# Side-chain replacements in an antibody against a Mesorhizobium DUF982 protein

The target is a DUF982 domain-containing protein from an unclassified Mesorhizobium, and the sequence used here may be a single domain of it. The binder is an antibody Fv directed at a mostly helical site.

Target sequence: MATHWFVPPVFVKSETGVRHGCNNARAALEQLKTWTRRGPRWHKAVTLCLSDLEGDPIDPQVVRKAFEAAAKEAKMYLSPE

Starting heavy (HC) and light (LC) chains: VH: QVQLQESGPGLVKPSETLSLTCTVSGFSISRSALHWVRQAPGKGLEWLGVIYYRGTAYYNTPFTSRLTISVDTSKNQFSLKLSSVTAADTAVYYCAREYGDYFGHWGQGTLVTVSS VL: EIVLTQSPDFQSVTPKEKVTITCRASQSVDYKLHWYQQKPDQSPKLLIKFAKSLQSGIPSRFSGSGSGTDFTLTINSLEAEDAATYYCQQSFDSTYTFGQGTKLEIK

Backbone model:
Amino acid sequence: MATHWFVPPVFVKSETGVRHGCNNARAALEQLKTWTRRGPRWHKAVTLCLSDLEGDPIDPQVVRKAFEAAAKEAKMYLSPE
Amino acid sequence: QVQLQESGPGLVKPSETLSLTCTVSGFSISRSALHWVRQAPGKGLEWLGVIYYRGTAYYNTPFTSRLTISVDTSKNQFSLKLSSVTAADTAVYYCAREYGDYFGHWGQGTLVTVSS
Amino acid sequence: EIVLTQSPDFQSVTPKEKVTITCRASQSVDYKLHWYQQKPDQSPKLLIKFAKSLQSGIPSRFSGSGSGTDFTLTINSLEAEDAATYYCQQSFDSTYTFGQGTKLEIK
């Protein structure tokens, strides 16, 4: 399978306020698992990250956009600038 | 190769529960977002709901009190139950696999008629 | 609730003509608007994703444009097999709303 990089990375904050740059589905899933706000966009993002990690032919930019939306829903999203 | 196929009774009596099953192959059901969409005869497509990872489902607003979507990973199946049906629920029912934002694969559809 | 309104509902068309179908959203859906083709007694088939991206295997005579609230599907040189009903679908909110459809028939 091709590389699964997010371009550009998605930036999120940790529970302690530390900024994280997530550039792939594994990094995104690690952050998603720590969040308590789990709406429909969280469930979509988890599903897509797991599908990506298991080698399904899903466009990594679609996975990236789903993670970004989940971060905004959970109020964990950070602007890249 | 990704395939989805609907099955279930073609005729359901009013006030009863409509039950359908979608059997999938070529992908892991447990890591997929799977949808039900219906189409009344001569009418447009109507989204019913979705089921995600570990069985969490979301439903289109008019159906929240009557619709249940569930998954059986051991059988590679997900299911629809629609309670208290009327003639307005007569439609072709499709299952579909979401690819993030759009429906990339569809079943062939199954007609369900609600008639006394 | 996001409502998608297509125009026209029906159009009788001649082969080799350019055909334009529109989809208007009741509020912005950004680029999260997708187009499907459905032939009689068949399942819908994805044509265009994210307003403008042609799905693999779809002929280049199909194209999409727009963003926000106003979207267009264009068939640049209609072929007989393009007689079908066309639907737009949004994915901006947590629902997956479809437009009412546009039916194309060959004269």

The site includes target Pro40, Arg41, His43, Lys44, Thr47, Leu50, Ser51, Glu54, Val62 and Lys65 in helices, with Asp56 and Ile58 in a loop. Antibody residues carry HC or LC and are numbered sequentially along each chain. All structures come from modelling, and the effects on binding are predicted from them, not measured. Each variant is compared with the parent, the best design so far.

## HC Tyr58Asn

HC Tyr58 rests against target Pro40 and His43. What happens with asparagine in its place?

Prediction: The variant scores far below the parent. It has no reliable pose from which to read new contacts, but a short amide probably cannot cover the proline and histidine as an aromatic ring does.

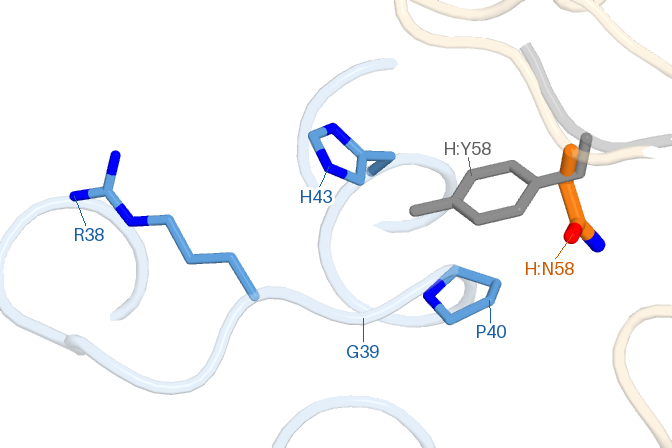
HC Tyr58Asn, with the old side chain in gray, the new one in orange and target residues, including Pro40 and His43, in blue. Here and below, any dashes link polar atoms that lie close in one sampled model; some don't hold up in repeat predictions, and the text doesn't count them.

## HC Arg31Glu

HC Arg31 lies against target Leu50 and forms a salt bridge with target Glu54. What does reversing its charge do?

Prediction: The replacement is predicted to diminish binding sharply, and the modelled complex is too uncertain to interpret. Repulsion between the new carboxylate and target Glu54 is a plausible cause.

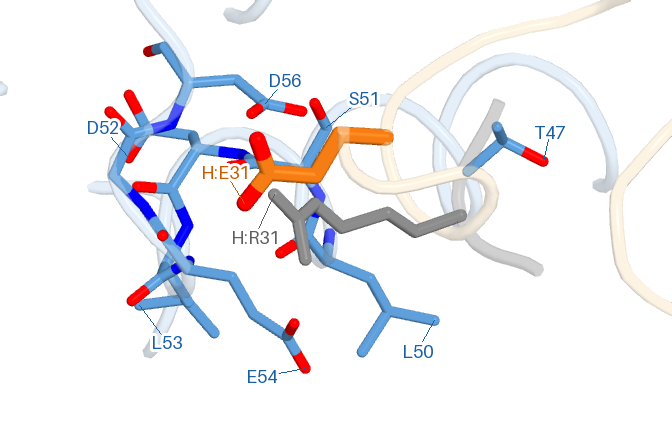
HC Arg31Glu laid onto the parent's pose, near target Leu50, Glu54 and Asp56.

## LC Lys32Asp

LC Lys32 has no consistent partner on the target. How does aspartate compare?

Prediction: This variant scores above the parent and takes its place. LC Asp32 forms a salt bridge with target Lys65, as does HC Asp101, while HC Thr56 and HC Tyr58 gain hydrogen bonds to target His43. The replacement likely turns an unfavorable pairing of two lysines into an attraction.

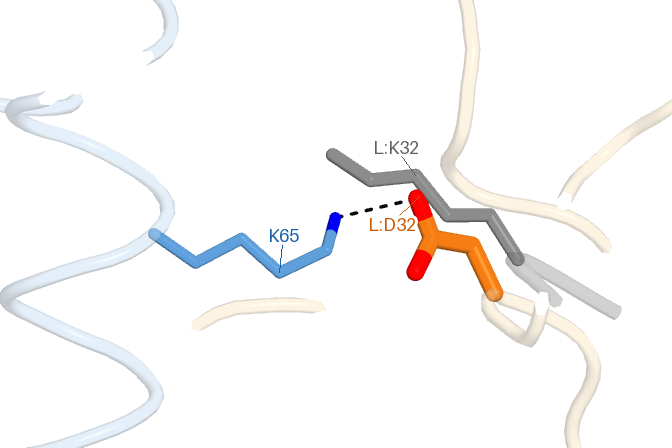
LC Lys32Asp beside target Lys65.

## HC Tyr53Ala

HC Tyr53 touches target Val46, Thr47 and Leu50, and its backbone hydrogen-bonds to that threonine. What follows from trimming it to alanine?

Prediction: The predicted effect is negative. HC Ala53 makes no lasting contact, and two hydrogen bonds to target His43 disappear, along with the bridge from HC Asp101 to target Lys65. With the neighbors it has in this parent, the loop apparently does not make up for the missing ring.

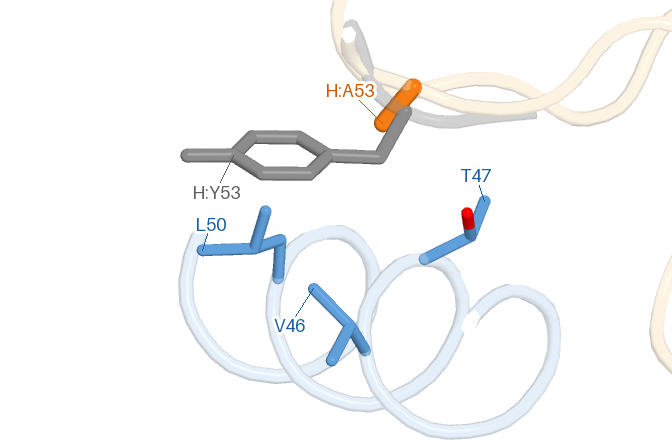
HC Tyr53Ala with target Val46, Thr47 and Leu50.

## HC Tyr99Phe

HC Tyr99 only grazes target Pro57 and Val62. Does it matter if phenylalanine replaces it, removing the hydroxyl?

Prediction: The variant scores below the parent. HC Phe99 brushes target Ile58, and LC Tyr96 loses a hydrogen bond to target Lys44. The hydroxyl may help position the loop, though such faint contacts explain little.

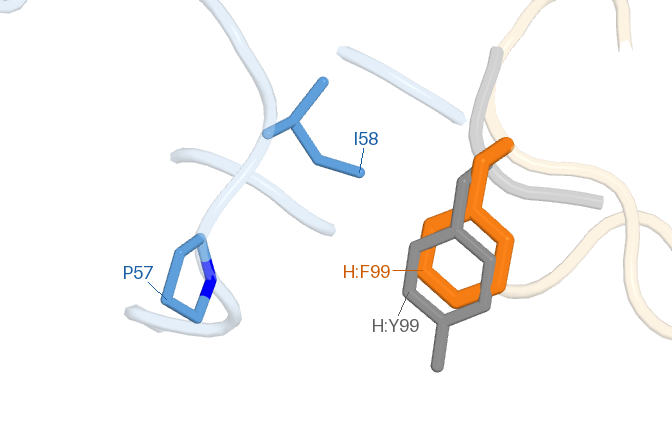
HC Tyr99Phe near target Pro57 and Ile58.

## HC Asp101Gln

HC Asp101 forms salt bridges with both target Lys44 and Lys65. How does neutral glutamine fare here?

Prediction: Glutamine is predicted to diminish binding. It finds no stable partner, and HC Glu98 also loses its bridge to target Lys44. A new bridge from LC Asp30 to target Lys65 seems a poor substitute for one carboxylate serving two lysines.

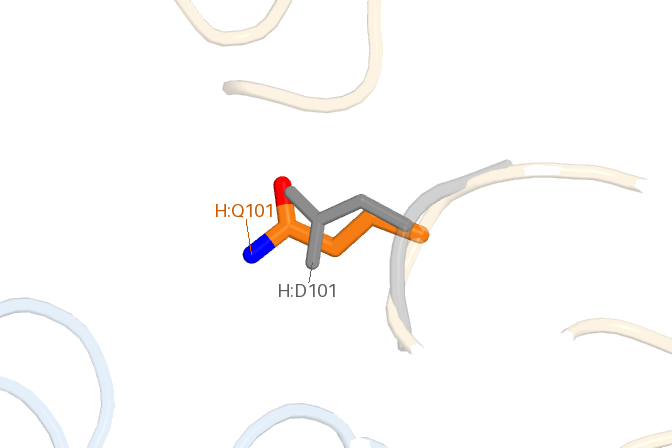
HC Asp101Gln, with the parent laid onto the new pose and no target residue near enough to draw.

## HC Tyr99Asp/LC Phe50Val

HC Tyr99 skims target Pro57 and Val62, and LC Phe50 leans on that same valine. What if they become aspartate and valine, respectively?

Prediction: The pair scores below the parent. Neither new residue keeps in regular touch with the target. The shorter side chains probably fall short of this nonpolar patch, but their individual effects cannot be separated.

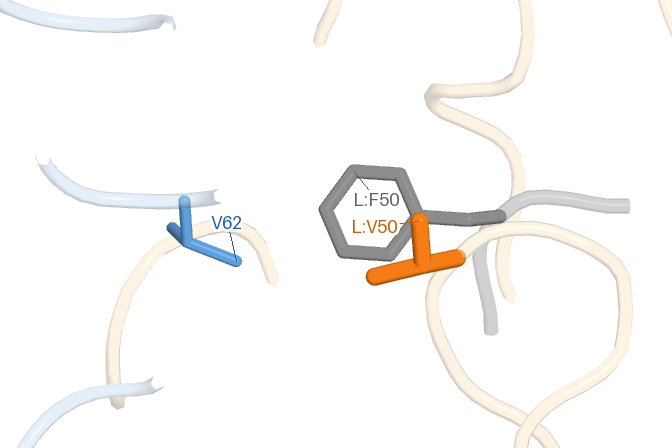
LC Phe50Val beside target Val62.

## HC Tyr52Ser

The ring of HC Tyr52 sits against target His43 and Lys44. What is the effect of serine, which offers a hydroxyl on a much smaller side chain?

Prediction: The predicted effect is strongly negative, and no trustworthy pose emerges. Serine is probably too short to lie along these two residues, leaving a gap in the interface.

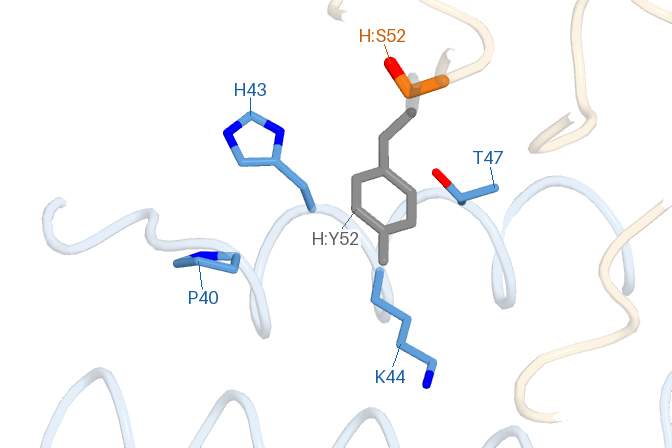
HC Tyr52Ser among target Pro40, His43, Lys44 and Thr47.

## HC Gly100Tyr

HC Gly100 hydrogen-bonds to target Lys44 through its backbone. What does adding a tyrosine side chain do?

Prediction: Tyrosine is predicted to diminish binding greatly, and the antibody's placement becomes uncertain. There may be no room for a ring, or the loop may need a backbone shape that glycine adopts more easily.

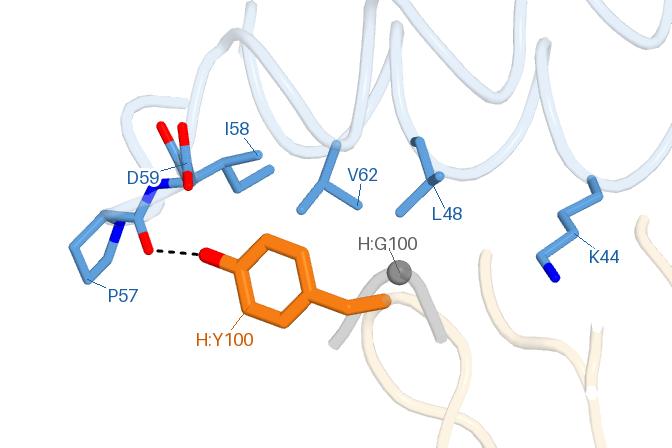
HC Gly100Tyr with target Lys44, Leu48, Ile58 and Val62.

## HC Tyr52Gln/LC Phe50His

HC Tyr52 covers target His43 and Lys44, while LC Phe50 meets target Val62. How do glutamine and histidine perform in these respective places?

Prediction: Together they score below the parent. Both keep the old partners, and HC Gln52 adds a hydrogen bond to the backbone of target Lys44. Some contacts appear elsewhere, but HC Gly100 loses its bond to target Lys44 and HC Asp101 its bridge to target Lys65. Those losses may outweigh the gains, though neither replacement can be singled out.

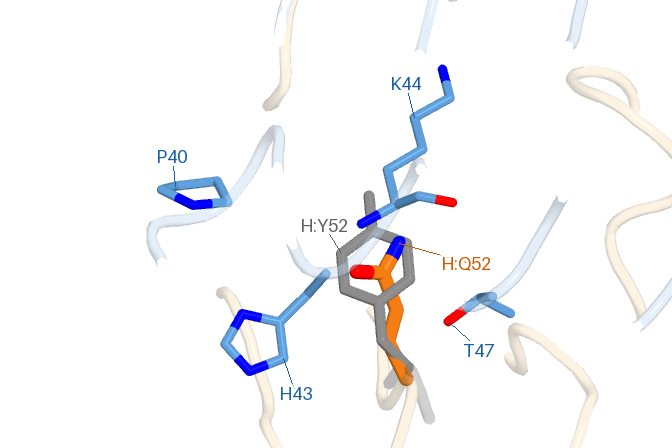
HC Tyr52Gln near target Pro40, His43, Lys44 and Thr47.

## HC Ser28Asp

HC Ser28 makes no persistent contact with the target. Does a negative charge here change anything?

Prediction: The variant scores about level with the parent, which is retained. HC Asp28 also lacks a partner. Contacts gained at target Ser51 may offset bonds lost at target Lys44, Thr47 and Asp56.

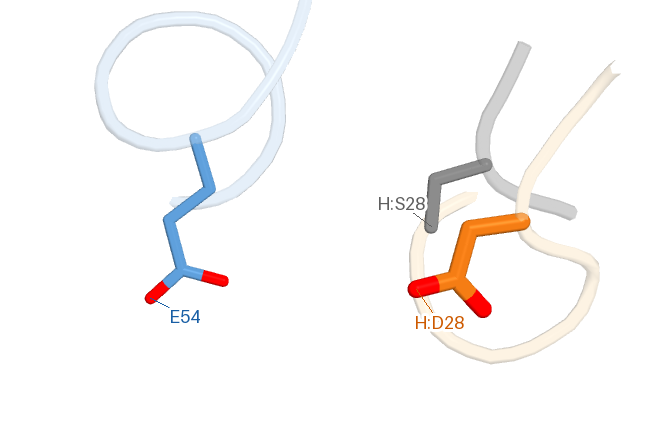
HC Ser28Asp shown with target Glu54.

## HC Ser28His

What about replacing the same unengaged HC Ser28 with the bulkier histidine?

Prediction: Here the predicted effect is negative. HC His28 does not engage the target either, while HC Tyr53 and HC Gly100 lose their backbone hydrogen bonds to it. An indirect shift of the loops is possible, but the contacts at this position offer no explanation.

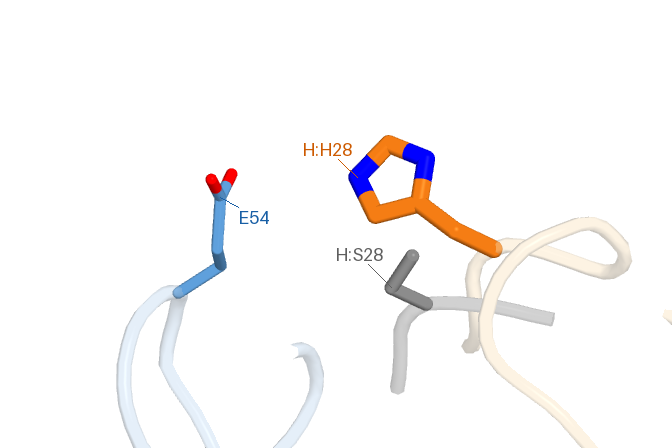
HC Ser28His shown with target Glu54.

## HC Arg31Ser

In the current parent, HC Arg31 lies against target Leu50 and Glu54 without a salt bridge. How does a small, neutral serine compare?

Prediction: Serine is predicted to boost binding and joins LC Asp32 in the new parent. HC Ser31 only lightly touches target Thr47 and Ser51, but HC Tyr99 gains hydrogen bonds to the backbones of target Ser51 and Asp56. HC Tyr53 and HC Thr56 lose some contacts. Removing bulk may let the loops settle differently without placing a negative charge near target Glu54, as glutamate would.

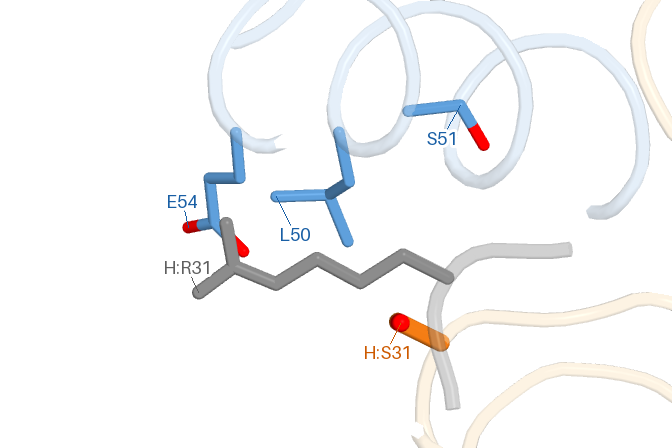
HC Arg31Ser beside target Leu50, Ser51 and Glu54.

## HC Tyr53Ala/Arg54Gly

HC Tyr53 now rests only on target Leu50, and HC Arg54 has no regular contact. What happens when they shrink to alanine and glycine?

Prediction: The variant scores above the parent, and both replacements are carried forward. HC Ala53 nestles against target Thr47 and hydrogen-bonds to it through its own backbone, while HC Gly54 stays unengaged. HC Ser31 reaches target Leu50, HC Arg97 bridges to target Asp56 and HC Gly100 bonds to target Lys44, although HC Tyr99 gives up its recent contacts.

A smaller, more flexible loop may fit closer to the helix. HC Tyr53Ala alone scores below the earlier parent, so its effect seems to depend on HC Gly54, HC Ser31 or both.

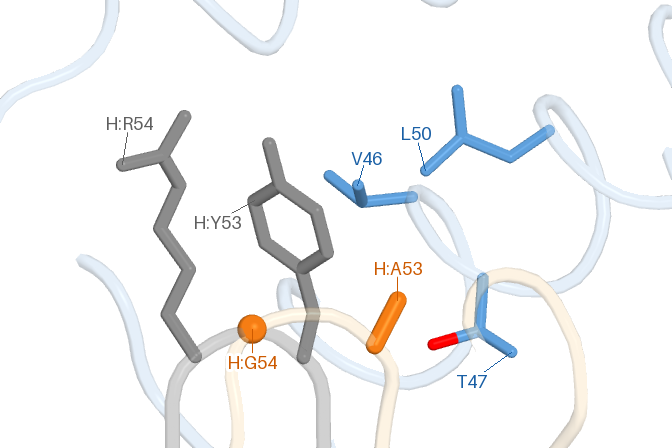
HC Tyr53Ala/Arg54Gly with target Val46, Thr47 and Leu50.

## LC Tyr96Phe

LC Tyr96 makes only glancing contact with target Lys44. What does removing its hydroxyl do?

Prediction: Predicted binding is essentially unchanged, so the parent stays. LC Phe96 has no sustained contact, suggesting that the hydroxyl contributes little in this setting.

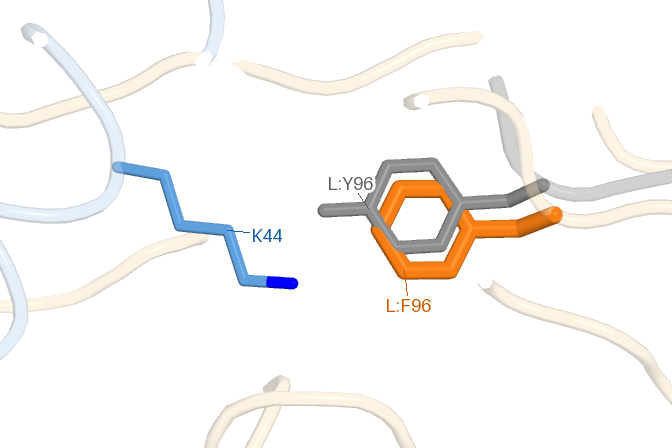
LC Tyr96Phe near target Lys44.

## LC Lys32Asp with HC Arg31Ser/Tyr53Ala/Arg54Gly

The best design of the series carries these four replacements. It scores far above the starting design, and its interface is modelled with confidence.

Final sequences: VH: QVQLQESGPGLVKPSETLSLTCTVSGFSISSSALHWVRQAPGKGLEWLGVIYAGGTAYYNTPFTSRLTISVDTSKNQFSLKLSSVTAADTAVYYCAREYGDYFGHWGQGTLVTVSS VL: EIVLTQSPDFQSVTPKEKVTITCRASQSVDYDLHWYQQKPDQSPKLLIKFAKSLQSGIPSRFSGSGSGTDFTLTINSLEAEDAATYYCQQSFDSTYTFGQGTKLEIK

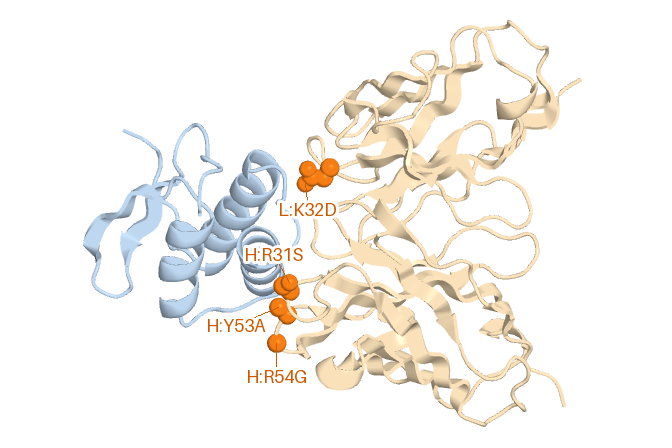
The whole final complex, with the target in pale blue, the binder in pale orange and the side chains that differ from the start as orange spheres.

## What this target wants from a binder

The predictions favor complementary charges: aspartate at HC 101 between target Lys44 and Lys65, and another at LC 32 facing Lys65. HC Arg97 pairs with target Asp56 in the final model, though no variant tests it.

They also favor aromatic cover, with HC Tyr52 and HC Tyr58 over target Pro40, His43 and Lys44. LC Phe50 probably suits target Val62, but it is only ever replaced alongside another residue. HC 99 does best as tyrosine among those tried. The untested LC Phe92 backbone and LC Ser94 add hydrogen bonds to target Arg41.

Elsewhere, small residues are preferred: glycine at HC 100, whose backbone meets target Lys44, serine at HC 31 and, alongside that serine, the HC Ala53/Gly54 pair near target Thr47. The predictions argue most strongly against a short polar residue at HC 52 or HC 58, an acid at HC 31 and a bulky ring at HC 100.